# A helical minibinder against the co-chaperone HscB

A lone tyrosine stands among leucines, threonines and charged side chains on a largely helical face of HscB, an Fe-S protein assembly co-chaperone from Phycisphaerae. A 72-residue minibinder is modelled against this face. Every structure and binding effect described here is a prediction from computation, not a measurement.

Target sequence: MDSPLFCGGCHTLHPAEGLNLFQIFEMAPSFDIDQAELRRRYLRSSRAIHPDHNGDSASAAALSLRTSAKLNEAFRVLSNPLSRAEYLLELAGGESSAADKSVPQDVLTRTLMLREEIEEARLAGDAERLQSAGAEVERLRDEALKVVAELARHLPATDLVRKQLRQKLNAVKYYQKLAESL

Starting binder: HRPSRREARERFRAVFEAMRERFYEALEDFLPHYLEGDHDAADPRTLRALARALKFFQRIEREMEELAEEEQ

Computed backbone of the complex, before any changes:
Amino acid sequence: MDSPLFCGGCHTLHPAEGLNLFQIFEMAPSFDIDQAELRRRYLRSSRAIHPDHNGDSASAAALSLRTSAKLNEAFRVLSNPLSRAEYLLELAGGESSAADKSVPQDVLTRTLMLREEIEEARLAGDAERLQSAGAEVERLRDEALKVVAELARHLPATDLVRKQLRQKLNAVKYYQKLAESL
Amino acid sequence: HRPSRREARERFRAVFEAMRERFYEALEDFLPHYLEGDHDAADPRTLRALARALKFFQRIEREMEELAEEEQ
């Protein structure tokens, strides 16, 4: 069996360096992907790169480990819609979260007010207020996720759209952290 | 020589916007650390003070918008 990671003719592994994560699975870069097909290709590739095929050398074992690690990373990133959108933004030449931490001002104001409401509800022992705040956090997170999906479907898009996607991805992180603090 | 009513309002708006900008810069620096549980930034009094400041800026913005609409 031949693949981007394995030569069936000579039973050797190809180095994974230089492949983007979609190329590892022979898939076109897209936000909308067939998850079942991704999983099938992951399992097939995992079997093909098994480290004990010949048991020859330390260098073959090391390559098998690096290839397996790359395959697992690719599957993890592409299986999750948030990390998939992050990766697609990177492929399109957009800014990483490390390079651009900005969010729209309304995200800052909503997060501040909700975090303060959660703190007050806890101090008062008011479970109903806490539940209401939690529901609003989840609503905001779900809204942001829908916008992320819509923007990611248009990639590589314009610089404006890439900036908007960067900011919305950052907003999801804010709302996820708020939800974890509940 | 005294500034006109319009000039005084424009000066106030410029100062207010500068203060507001600095507030949002501070909030953007503080809030991610607070959410991560970073105890250097974990003082709930700071959270409350920032929430009160936000309400103040929002109230002043509404008042300035109402005054501008009344003059049209």

The binder's first helix lays L27 and L31 against target L108 and L112, with L31 and P32 reaching the tyrosine, Y174. Its second helix brings L47, L50, A51 and L54 onto target L112. Each design alters the parent sequence, meaning the best binder so far.

## 1. P44A

With P44A, the design comes out ahead in the prediction. Binder P44, in the second helix, rests against target E119. Alanine makes no lasting contact, and binder R48 eases away from target E116. Lost contacts do not explain a gain, though alanine may suit the helix better. A44 is carried forward.

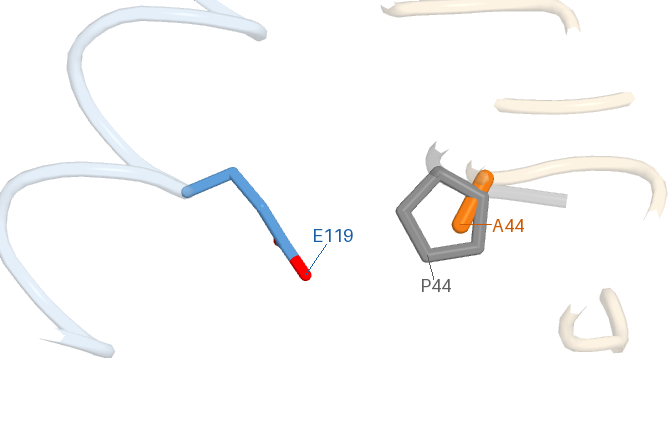
P44A beside target E119, with the old side chain gray, the new one orange and target residues blue, as in all the close-ups. These views use one predicted model apiece and draw its polar contacts as dashes; the text follows the consensus of the predictions, so the two can differ.

## 2. R48Y, A51V and L54P

Computed binding goes down sharply when R48Y, A51V and L54P enter the second helix together. Y48 finds no steady partner, while V51 keeps alanine's contacts with target L112 and E116. Where L54 covers target T109, L112 and M113, proline reaches only T109. Proline also lacks a helical hydrogen-bond donor, making it the likeliest cause, although it is not tested alone.

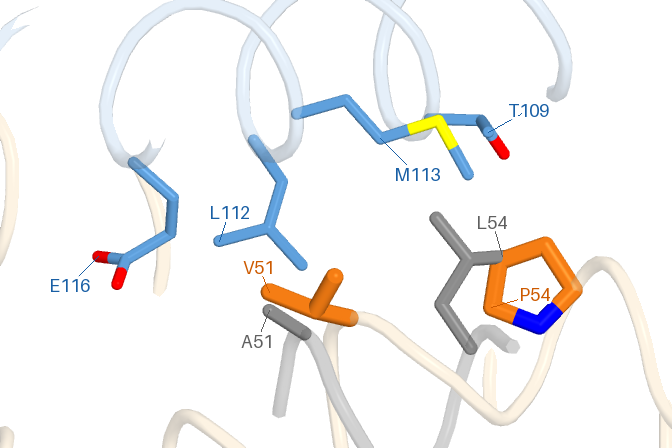
A51V and L54P with target T109, L112, M113 and E116.

## 3. L27F

L27F is expected to be a far weaker binder. The parent's leucine, in the first helix, fits against target L108 and L112, but the variant cannot be placed with confidence. Phenylalanine is also hydrophobic, so its larger, rigid ring may be the difficulty.

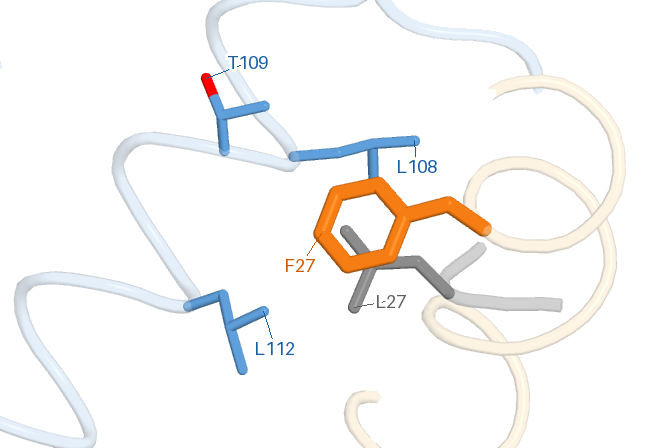
L27F with target L108, T109 and L112.

## 4. L47Q, A51Y and L54P

Combining L47Q, A51Y and L54P leaves the design far behind in the prediction, with no reliable bound arrangement. All three second-helix positions touch target L112 in the parent sequence. A polar amide, a bulky ring and a helix-breaking proline could each disturb that packing, and their effects cannot be separated.

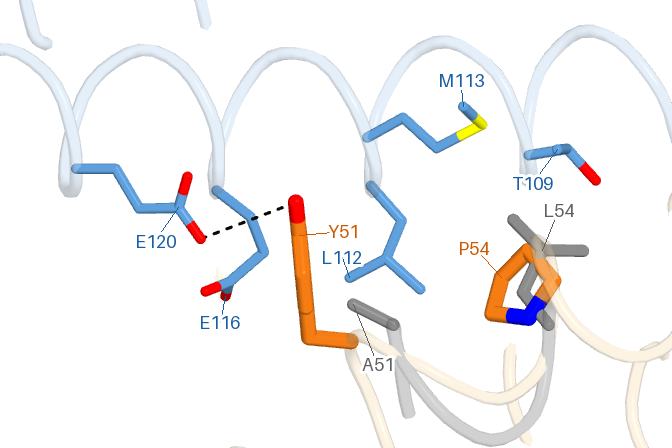
A51Y and L54P with target T109, L112, M113, E116 and E120.

## 5. Y24F and K55R

For Y24F with K55R, computed binding goes up. Without its hydroxyl, the first-helix ring keeps target Q105 and T109 and adds L108. In the second helix, lysine's contact with target M113 gives way to an arginine salt bridge with E116. Either the extra nonpolar packing or the charge pair could outweigh the loss of binder P32's contact with target Y174. Both changes join the parent sequence.

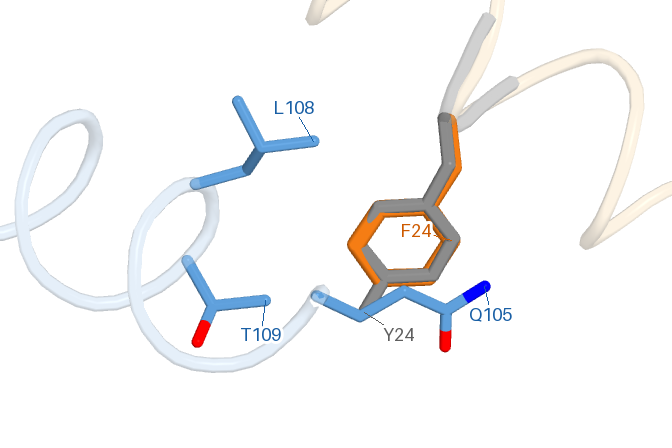
Y24F with target Q105, L108 and T109.

## 6. R48V and L54Q

The design carrying R48V and L54Q is expected to be a weaker binder. R48 only grazes target E116, and valine has no steady contact. Q54 still meets target T109 and L112 but loses M113. Its amide is probably a poor match for this greasy patch, though V48 may contribute.

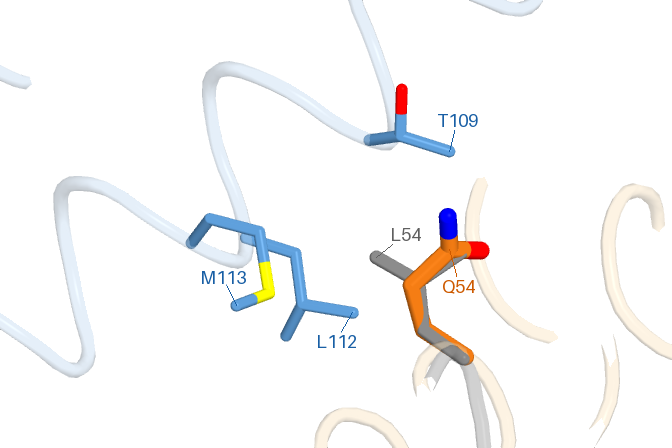
L54Q with target T109, L112 and M113.

## 7. L27V and L35I

L27V and L35I together come out far behind in the prediction. V27 retains target L108 and L112, but I35 keeps only K177, losing R115 and L178. Binder L31 also leaves target L108, and binder A51 leaves L112. Both new residues branch close to the backbone, which may hinder packing and strain the first helix.

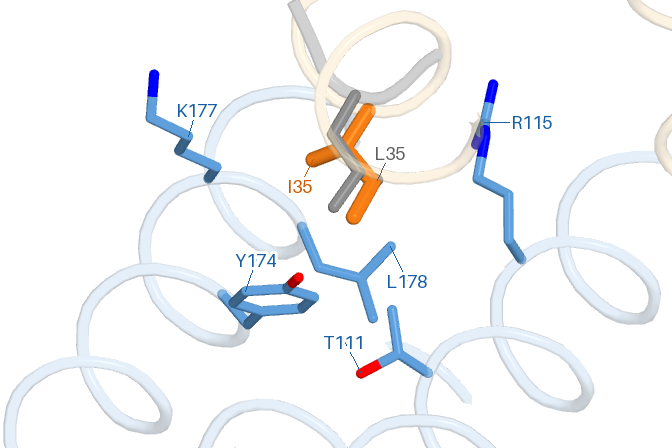
L35I with target T111, R115, Y174, K177 and L178.

## 8. F24L and R55H

Computed binding drops steeply with F24L and R55H. Leucine touches target Q105 and L108 but misses T109. Histidine, shorter than arginine and mostly neutral, loses the salt bridge to target E116. Either loss could matter, and renewed contact between binder P32 and target Y174 does not make up the difference.

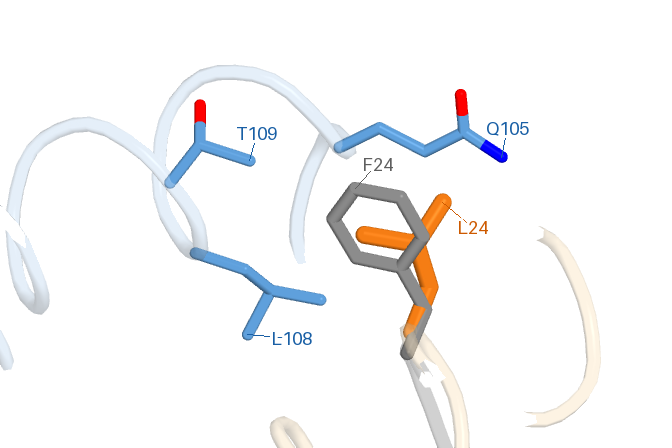
F24L with target Q105, L108 and T109.

## 9. F24Y, Y34A and R55D

A much weaker binder is expected from F24Y, Y34A and R55D, and no trustworthy complex emerges. Y34A removes the first-helix ring lying on target R115, while R55D puts a negative charge where arginine pairs with target E116. These seem likelier causes than Y24, which the starting binder accommodates.

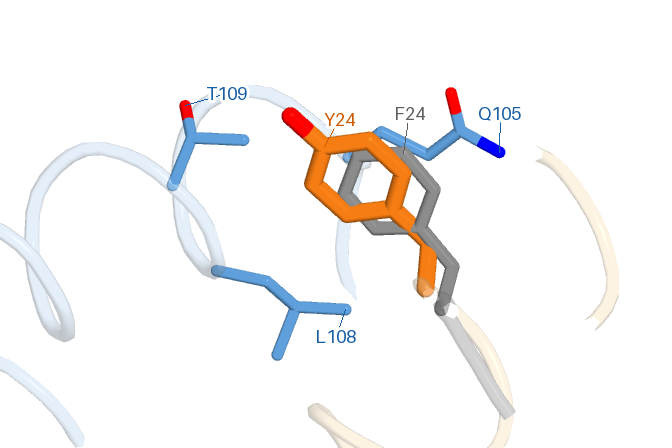
F24Y with target Q105, L108 and T109, the variant laid onto the earlier design's pose.

## 10. F24M and L31F

Pairing F24M with L31F sends computed binding far down. Methionine preserves the ring's partners, target Q105, L108 and T109. F31 keeps target T111, L112 and Y174 but loses L108, and binder L35 shifts from target R115, K177 and L178 to Y174. This suggests that the bulkier F31 displaces its neighbour, although M24 may share responsibility.

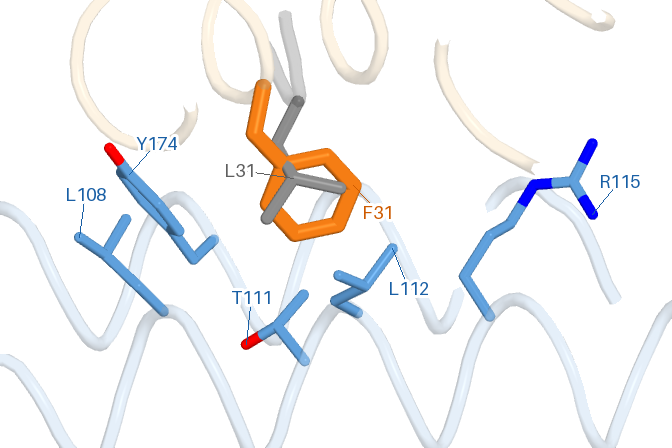
L31F with target L108, T111, L112, R115 and Y174.

## 11. L35Y, E36Q and L47K

With L35Y, E36Q and L47K, the design falls far behind in the prediction, and its placement is uncertain. Y35 enlarges a side chain that sits against target R115, K177 and L178. Q36 removes the charge that pairs with K177, and K47 puts a positive charge where leucine meets L112 and R115. Any of these could be costly.

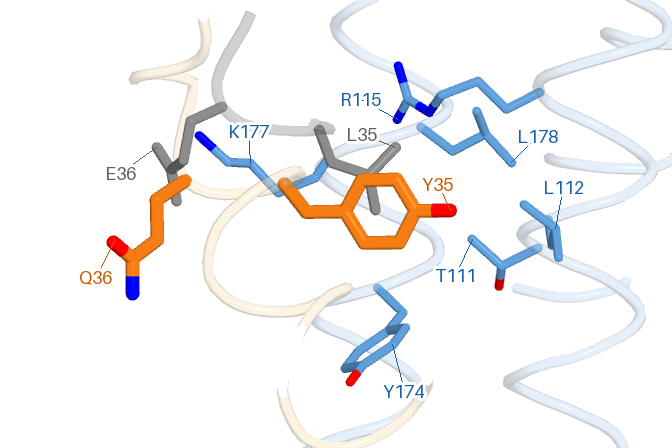
L35Y and E36Q with target T111, L112, R115, Y174, K177 and L178.

## 12. R20M

R20M leaves computed binding about level. Binder R20, in the first helix, hydrogen-bonds to target Q105, whereas methionine has no stable contact. That bond appears to be worth little, perhaps because water can replace it. The parent sequence keeps R20.

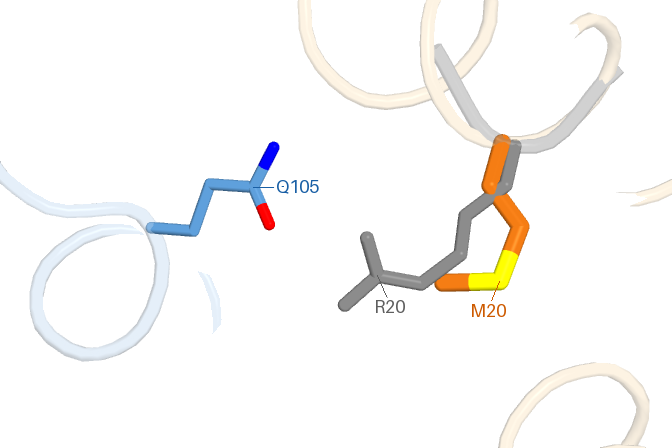
R20M with target Q105.

## 13. L35F

On its own, L35F comes out behind in the prediction. The ring keeps target K177 and L178 and exchanges R115 for T111, while neighbouring binder E36 loses its salt bridge to K177. The extra bulk seems to rearrange this corner without improving the fit.

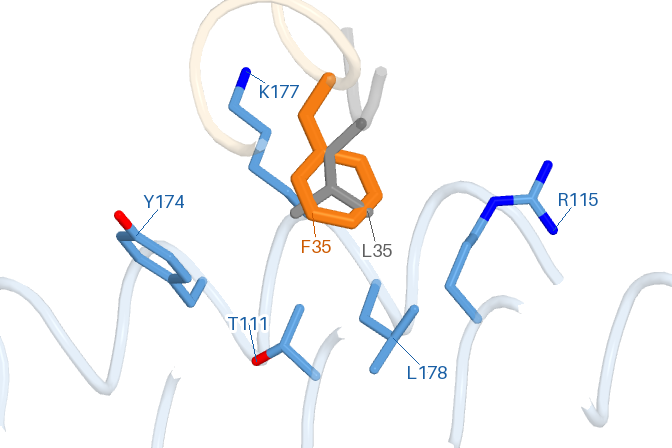
L35F with target T111, R115, Y174, K177 and L178.

## 14. E25A

The prediction is essentially unchanged by E25A. Neither side chain at this first-helix position holds a contact with the target, which plausibly explains the indifference. Binder L35 slips off target R115 with little apparent effect. The change is not retained.

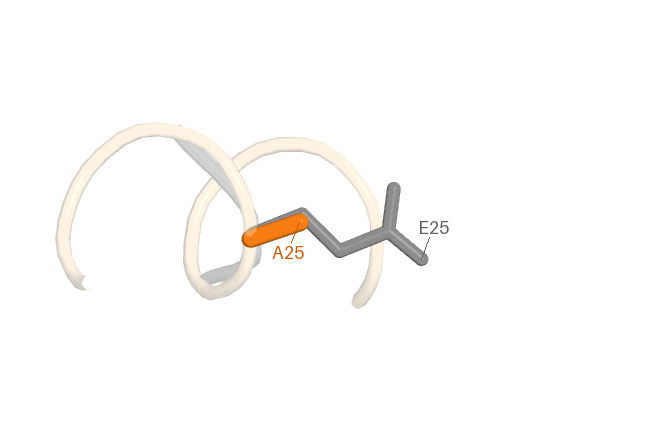
E25A, with no target residue close enough to be drawn.

## 15. E28S, P32Q and Y34W

E28S, P32Q and Y34W, all in the first helix, yield what is expected to be a stronger binder. S28 keeps glutamate's contact with target L108. Where proline only brushes target Y174, Q32 hydrogen-bonds to it and to the backbone of K101, in a loop. W34 extends tyrosine's contact with target R115 to T111, K177 and L178, and its backbone hydrogen-bonds to K177.

Binder L35 gives up target R115 and L178 and gains Y174. Binder F30 now meets target R115, and R48 forms a salt bridge with E119, while the E36 bridge to K177 disappears. The broad indole and the new hydrogen bonds are both plausible sources of the gain, but neither is isolated. All three changes are kept.

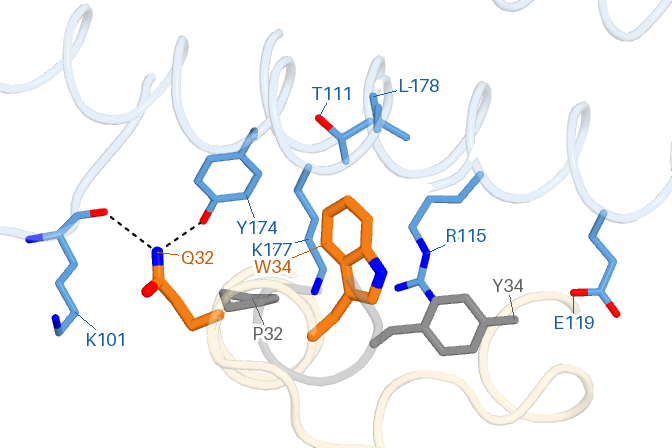
Y34W and P32Q with target K101, T111, R115, E119, Y174, K177 and L178.

## What the target asks of a binder

Design 15 is the best overall, carrying Y24F, E28S, P32Q, Y34W, P44A and K55R. It comes out far ahead of the start in the prediction, with a confidently modelled interface.

Final binder: HRPSRREARERFRAVFEAMRERFFEALSDFLQHWLEGDHDAADARTLRALARALRFFQRIEREMEELAEEEQ

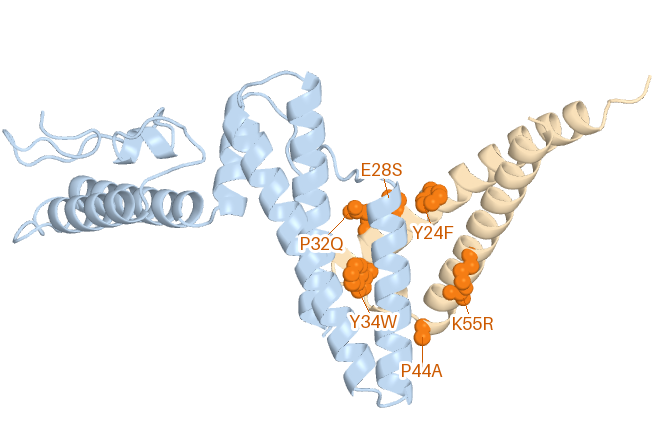
The final complex, with the target pale blue, the binder pale orange and side chains that differ from the start as orange spheres.

The predictions favor a nonpolar centre over target L108, T109, L112 and M113, supplied by binder L27, L31, L50, A51 and L54, with F24 alongside. L35 and L47 flank it. Larger aromatics fare poorly at 27 and 35, as do combinations that put them at 31 or 51.

At the rim, the favored combinations offer a broad ring at binder position 34 for target R115, K177 and L178, a hydrogen-bonding amide at 32 for K101 and Y174, and arginines at 48 and 55 for E119 and E116. Alanine is preferred to proline at 44, while 20 and 25 tolerate the changes tried. On the less direct evidence of combined changes, the predictions argue against proline at 54, polar side chains at 47 and 54, shapes that branch near the backbone at 27 and 35, and loss of the positive charge at 55.